# Editing a minibinder against a cyanobacterial HEPN domain protein

The target was a HEPN domain-containing protein from Cyanophyceae.

Target sequence: MNKEQHNLLEKASQSLNAAEYLFKGGYNDFAVARAYYTMFYLASAILATEDLRFSKHSAVISFFGKEIIKTGKVPLKFHQYLKKSHDLRNLGDYGMPDAISCEETQTQITNAWEFLKFTQDYLGLNNTE

Starting binder sequence: NEMFSDPKFKRSFAEILAKYADRIANAPGGPYGPAAYKIRKKMHKELDPLFEHYGRLLTAAKQ

Predicted complex (target, then binder):
Amino acid sequence: MNKEQHNLLEKASQSLNAAEYLFKGGYNDFAVARAYYTMFYLASAILATEDLRFSKHSAVISFFGKEIIKTGKVPLKFHQYLKKSHDLRNLGDYGMPDAISCEETQTQITNAWEFLKFTQDYLGLNNTE
Amino acid sequence: NEMFSDPKFKRSFAEILAKYADRIANAPGGPYGPAAYKIRKKMHKELDPLFEHYGRLLTAAKQ
Repeated sequence: MNKEQHNLLEKASQSLNAAEYLFKGGYNDFAVARAYYTMFYLASAILATEDLRFSKHSAVISFFGKEIIKTGKVPLKFHQYLKKSHDLRNLGDYGMPDAISCEETQTQITNAWEFLKFTQDYLGLNNTE
Repeated sequence: NEMFSDPKFKRSFAEILAKYADRIANAPGGPYGPAAYKIRKKMHKELDPLFEHYGRLLTAAKQ
């Protein structure tokens, strides 16, 4: 794993810890946004394995599906997590009261942890056992 | 259940929210319309570095 990928994994971990604290504080919209950034950084780290990198969020989401999922090496559910979290972050940005439930926020945080653990293994950082 | 026990974080968070509160509440088309959405996007851009900084501190504390 190169320096770029290491930095992206660090940013993902930092965003996920922020998401948990925001969720405990009752800020579901902000927590979901941080969970999305976690998934964005993880997808970007995996794309860097293929020497692909993008500043636009839509490009990361699109090329993650198009270039990574097609290889069969990354389960489809992580592309689904990335897309869902992006949609929920956009919904929360409108500021509507109760747009994102506590249950949905917890789901996004749980999914982000799952994606982080998969990505650490995929890039050869950790054996969690 | 106070996740924001750091007084410096609490102050910065509250200041950013207060900076945009009146503009959002008085936005043309109401507080949930397209104009308010644009103002919220600016608020989120100010909040992002705060959350990133705090996320770094939380991660370091776990080590």

Every structure and every effect on binding described here came from a prediction model's assessment of the interface, and none was measured.

## The target-facing side of helix 2

The first variant, R56H, was computed to be unfavorable relative to the starting design. R56, in the binder's helix 2, had rested against the target's Q14, and with histidine there the model could not place the binder reliably. The shorter, more rigid side chain may have lacked arginine's reach, but no new contacts could be read to check this.

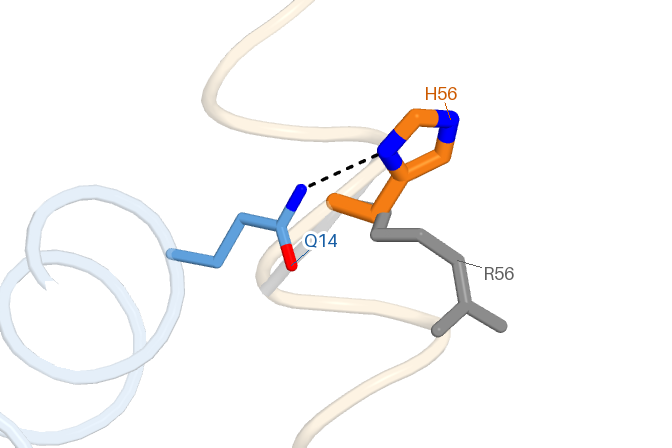
R56H beside the target's Q14, with the old side chain in gray, the new one in orange and target residues in blue. The close-ups each come from a single predicted structure, whose polar contacts are dashed; some don't hold up in repeat predictions, and the text doesn't count them.

The next variant combined H44F, L47I and E52D, all in helix 2, and computed binding went down. H44 had hydrogen-bonded to the target's D93, both H44 and L47 had leaned on its F30, and E52 had only grazed its Q14, R34 and Y41. Phenylalanine cannot supply that hydrogen bond, which was one possible cost. However, the variant's placement was uncertain, and the edits could not be judged separately.

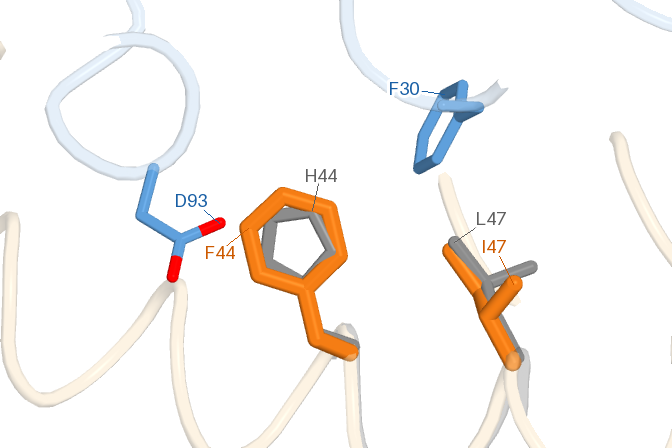
H44F and L47I with the target's F30 and D93.

H44N alone gave a large predicted gain and became the best design so far. Asparagine kept the hydrogen bond to the target's D93 while giving up histidine's contact with F30. Elsewhere, the binder's T59 came against the target's Q14, while its M3 left the target's L22 and its K41 no longer lay against D93. The inference was that position 44 needed a hydrogen-bond donor more than a ring, and that a compact amide suited the space.

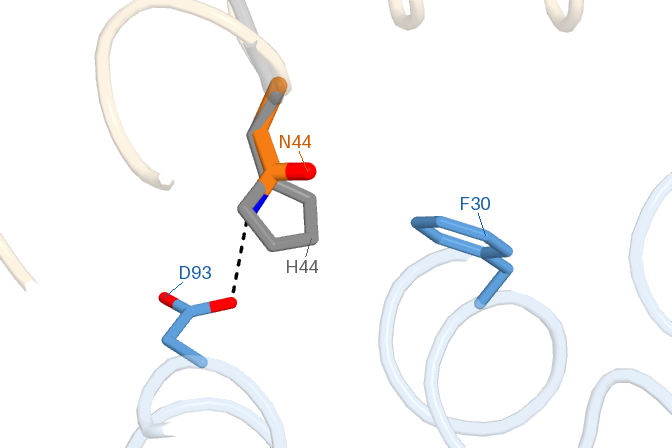
H44N with the target's F30 and D93.

On this new background, F51Q was predicted to be very harmful. F51, in the middle of helix 2, had nestled among the target's L22, F30 and R34. The glutamine variant had no trustworthy binding geometry. A polar amide was probably a poor substitute for a ring that covered a leucine, another ring and the long arm of an arginine.

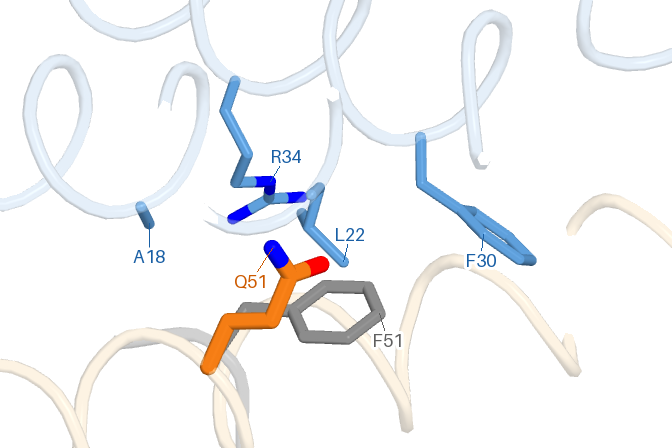
F51Q laid onto the earlier design's pose, with the target's A18, L22, F30 and R34.

## The interface core and its surroundings

E15R, in helix 1, was predicted to be harmless but brought no gain, and it was not kept. Neither side chain made a lasting contact with the target, although the binder's K41 settled back against the target's D93. The position apparently lay far enough from the interface to tolerate a charge reversal.

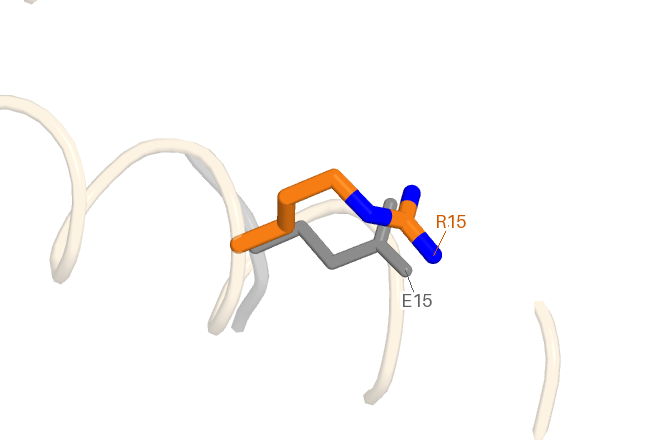
E15R, with no target residue close enough to be drawn.

Together, M43I, L47H and E52Q were far inferior by the score to the best design so far. Of these helix 2 residues, M43 had made no persistent contact, E52 had brushed the target's R34 and Y41, and L47 had lain against its F30. A more polar side chain beside that ring was a plausible cause, but the binder's position became uncertain and no single edit could be blamed.

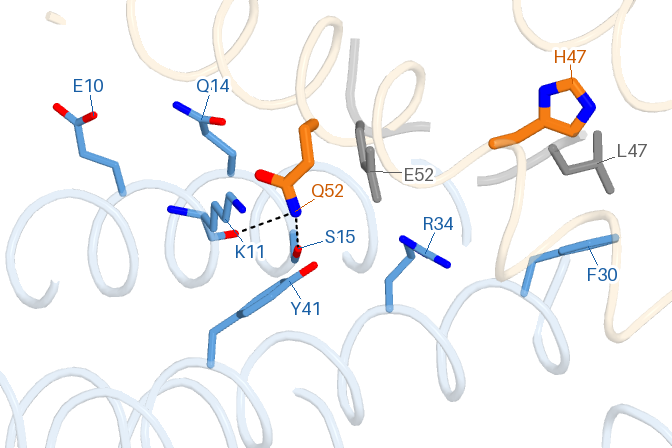
E52Q and L47H, with target residues including Q14, F30, R34 and Y41.

With L58Q, computed binding fell sharply. L58, late in helix 2, had covered the target's N17 and Y21. Glutamine stayed against Y21 and even hydrogen-bonded to it, but lost N17. The binder's T59 also left the target's Q14, while its D48 moved against R34. The new hydrogen bond seemed not to repay the loss of leucine's nonpolar fit.

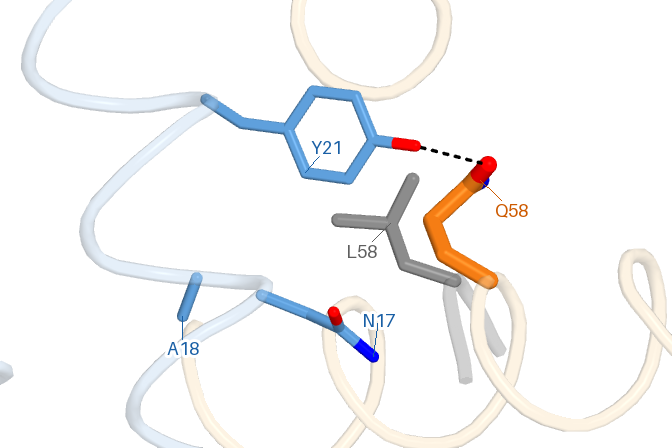
L58Q with the target's N17, A18 and Y21.

The combination of M3K, L17Q and P49K was computed to be strongly favorable, and all three edits were carried forward. In the N-terminal loop, M3 had touched the target's Y21, whereas lysine made no regular contact. Binder position 17, in helix 1, only skimmed the target's F30 before and after, and position 49, in helix 2, had no stable contact in either form.

The new contacts arose elsewhere: the binder's D6 hydrogen-bonded to the target's Y21, and its D48 lay against R34. Replacing a proline may have steadied helix 2, and removing methionine may have opened access to Y21, but no variant separated these possibilities.

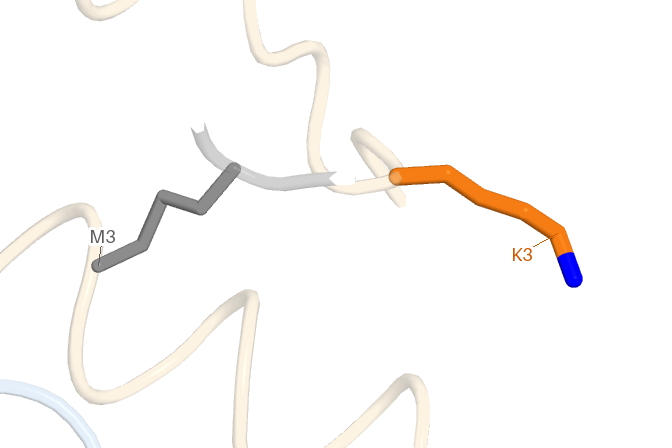
M3K, with the old binder laid onto the new pose and no target residue close enough to be drawn.

## The flanks of the interface

R40D produced a large predicted loss against this new best design. R40, early in helix 2, had hydrogen-bonded to the backbone of the target's Y94 and stretched along Y94 and G95. With aspartate, the model found no dependable arrangement of the complex. Aspartate is much shorter, cannot donate that hydrogen bond and would bring a negative charge near the target's D93, any of which could have mattered.

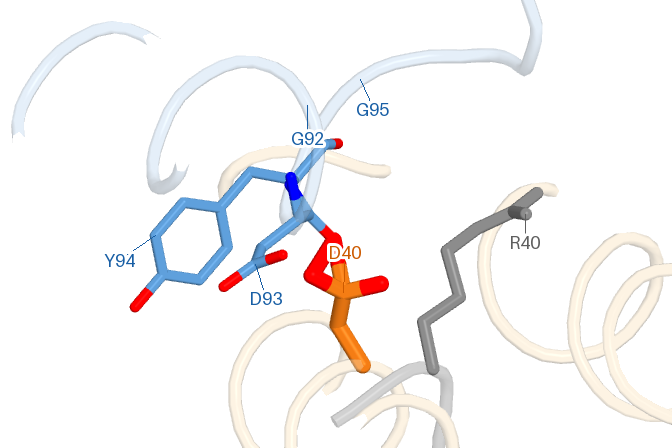
R40D with the target's G92, D93, Y94 and G95.

A variant carrying G55D, R56K and T59A, all late in helix 2, was computed to be highly unfavorable. G55 had just reached the target's Q14 and A18, and aspartate now pressed on Q14. Lysine lost R56's contact with Q14, while alanine lost both T59's contact with Q14 and its hydrogen bond to the target's N17.

The binder also shifted. Its F4 reached the target's A18 and made a backbone hydrogen bond to Y21, and its E52 bonded to Y41. Meanwhile its D6, F51 and L58 lost their contacts with the target's Y21, F30 and N17, respectively. Crowding at position 55 and the lost contacts of its neighbors could both have contributed.

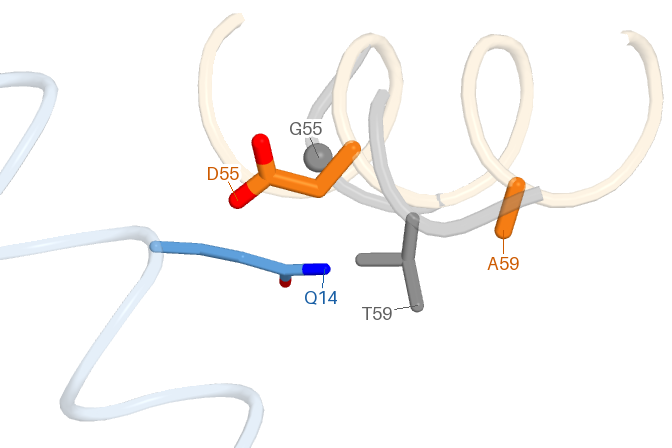
T59A and G55D beside the target's Q14, with the old binder laid onto the new pose.

S12D was predicted to be helpful and joined the best design so far. Neither serine nor aspartate at this helix 1 position held a contact with the target, and the only change elsewhere was that the binder's D48 eased away from the target's R34. The contacts did not explain the gain.

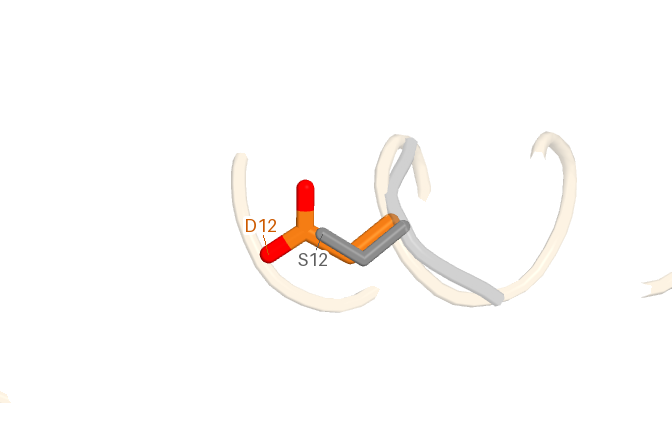
S12D, with no target residue close enough to be drawn.

Computed binding dropped steeply with G55Q. Glutamine pressed against the target's Q14 and A18, which glycine had scarcely reached. The binder's F4 gained a backbone hydrogen bond to the target's Y21, but D6 lost its bond to that residue, R56 left Q14 and L58 left N17. The resemblance to the variant containing G55D suggested that helix 2 passed too close to the target here to accommodate these side chains.

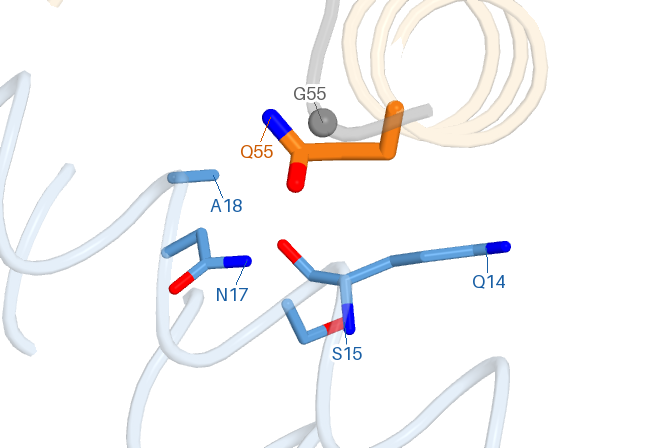
G55Q with the target's Q14, S15, N17 and A18.

The L47K variant was inferior by the score. Lysine still lay against the target's F30, as leucine had, so the contacts alone did not account for the loss. The ring probably preferred an uncharged neighbor of leucine's shape. This fitted the earlier losses involving histidine and isoleucine here, although those had come with other edits.

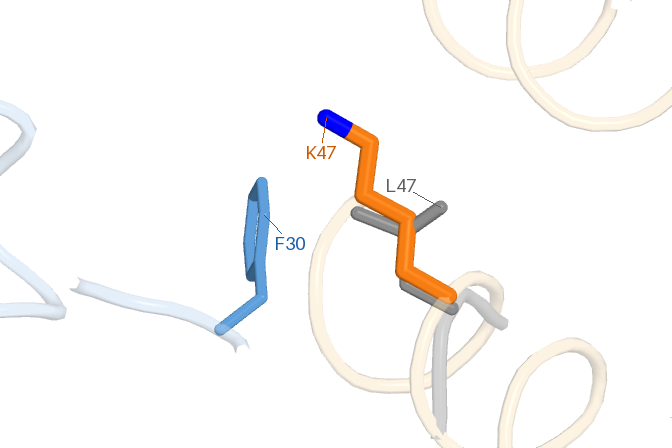
L47K with the target's F30.

## Helix 1 and the N-terminal loop

R11K, F13M and T59A together gave a predicted loss. In helix 1, position 11 stayed clear of the target, and methionine kept F13's contacts with the target's Y27 and F30. In helix 2, alanine only grazed the target's Q14 and N17, without threonine's hydrogen bond. The binder's D6, F9 and D48 gained contact with the target's Y21, L22 and R34, respectively. The missing hydroxyl or the missing aromatic ring could have been responsible, but neither edit was tested alone.

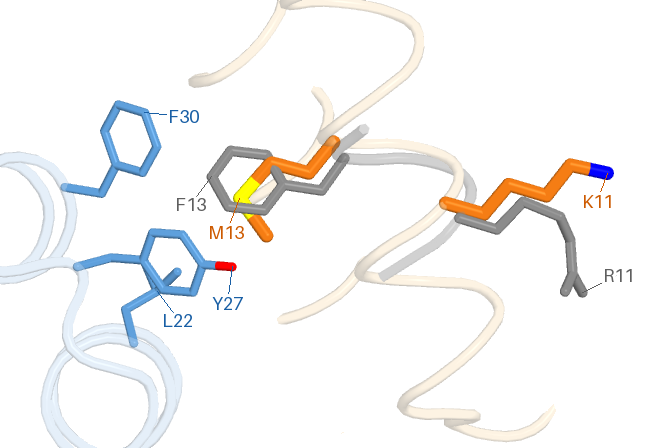
F13M and R11K with the target's L22, Y27 and F30.

The helix 1 edit F9L was predicted to do considerable harm. Leucine touched the target's Y21, as phenylalanine had, but the binder's D6 lost its hydrogen bond to that tyrosine. The binder's F4 gained contact with the target's L22 and Y27, and D48 with R34. Phenylalanine's particular shape may have held this corner in the arrangement that let D6 reach Y21.

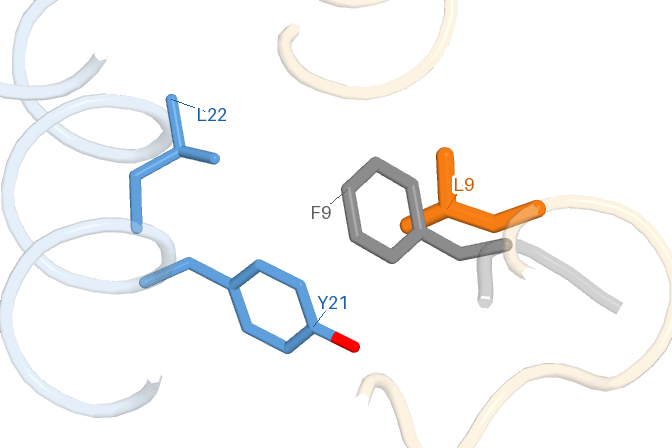
F9L with the target's Y21 and L22.

F4Y, in the N-terminal loop, sent computed binding down. F4 had rested on the target's Y21 in the best design so far, whereas tyrosine kept no consistent contact. The binder's D48 again moved against the target's R34. The added hydroxyl may have favored a more solvent-exposed position for the ring.

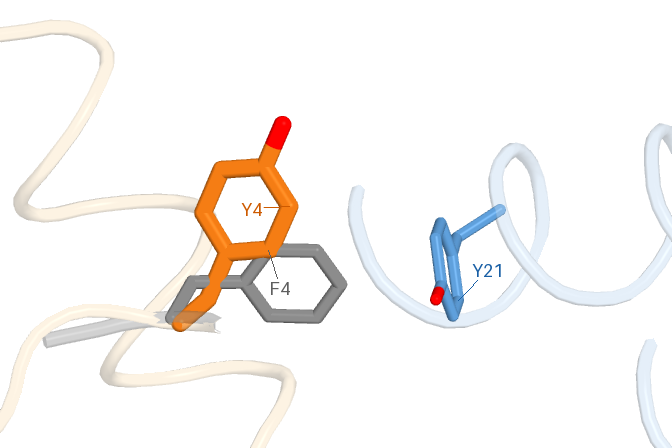
F4Y with the target's Y21.

F9W was computed to be unfavorable. Tryptophan kept the contact with the target's Y21, hydrogen-bonded to it, and extended to L22 and Y27. The binder's D48 gained contact with the target's R34 and a salt bridge to R89, and its E52 bonded to Y41. Yet the hydrogen bond from the binder's D6 to Y21 disappeared, as it had with leucine. A broader set of contacts apparently did not make up for disturbing that arrangement.

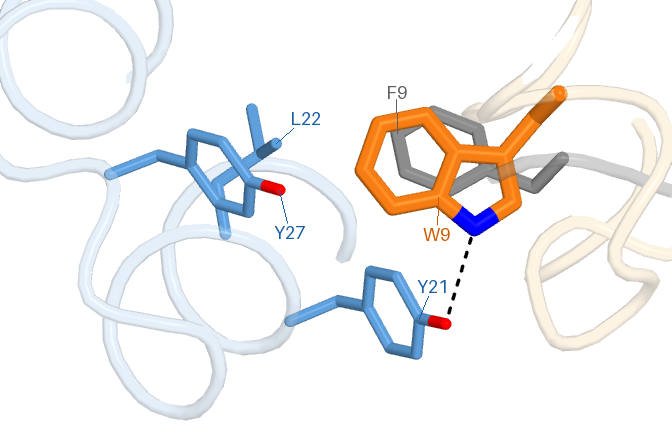
F9W with the target's Y21, L22 and Y27.

D6W, near the start of helix 1, gave a large predicted loss. Aspartate's hydrogen bond to the target's Y21 gave way to tryptophan lying against the ring, and the binder's F9 lost its own contact with Y21. The bulky side chain seemed to displace a useful neighbor as well as remove a polar link.

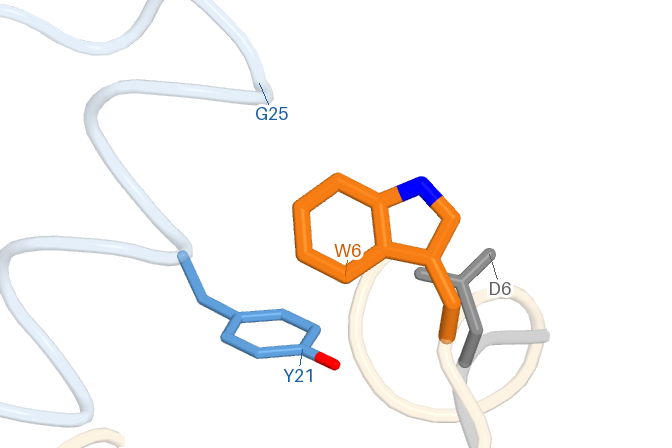
D6W with the target's Y21 and G25.

## The interface as a whole

The best design overall carried M3K, S12D, L17Q, H44N and P49K. It was far superior to the starting design by the score, and its interface was predicted with confidence.

Final binder sequence: NEKFSDPKFKRDFAEIQAKYADRIANAPGGPYGPAAYKIRKKMNKELDKLFEHYGRLLTAAKQ

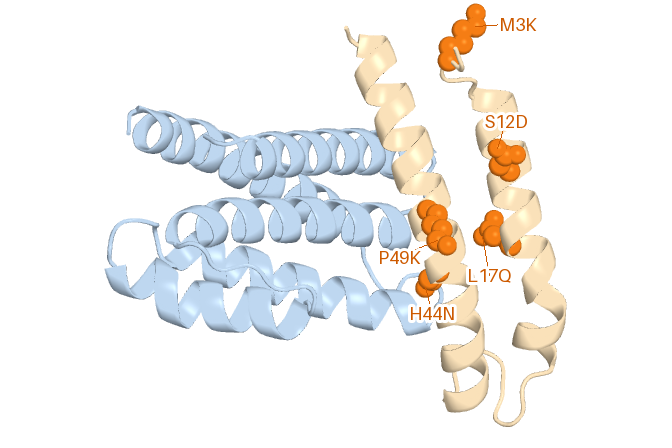
The whole final complex, with the target in pale blue, the binder in pale orange and the side chains that differ from the start as orange spheres.

The predictions favored a nonpolar center on helix 2, with phenylalanine at binder position 51 against the target's L22, F30 and R34, leucine at 47 beside F30, and leucine at 58 over N17 and Y21. Polar or charged replacements at these positions fared worse. Around the target's Y21, they favored phenylalanines at binder positions 4 and 9 and a small hydrogen-bond acceptor, aspartate, at 6.

Toward the target's D93 and Y94, the model preferred a compact donor, asparagine, at binder position 44 and a long donor, arginine, at 40. At the other end of helix 2, it preferred glycine at 55 and arginine at 56 beside the target's Q14. Evidence for the binder's F13 and T59 came only from combined edits. Its Y32, Y37, D48 and K62 also contacted the target but were never varied.

The predictions argued against adding bulk at binder position 55, placing an acid at 40, and trading the hydrogen bond between the binder's D6 and the target's Y21 for wider contact. They also favored exploring positions with little direct contact, since some of the computed gains came from edits there.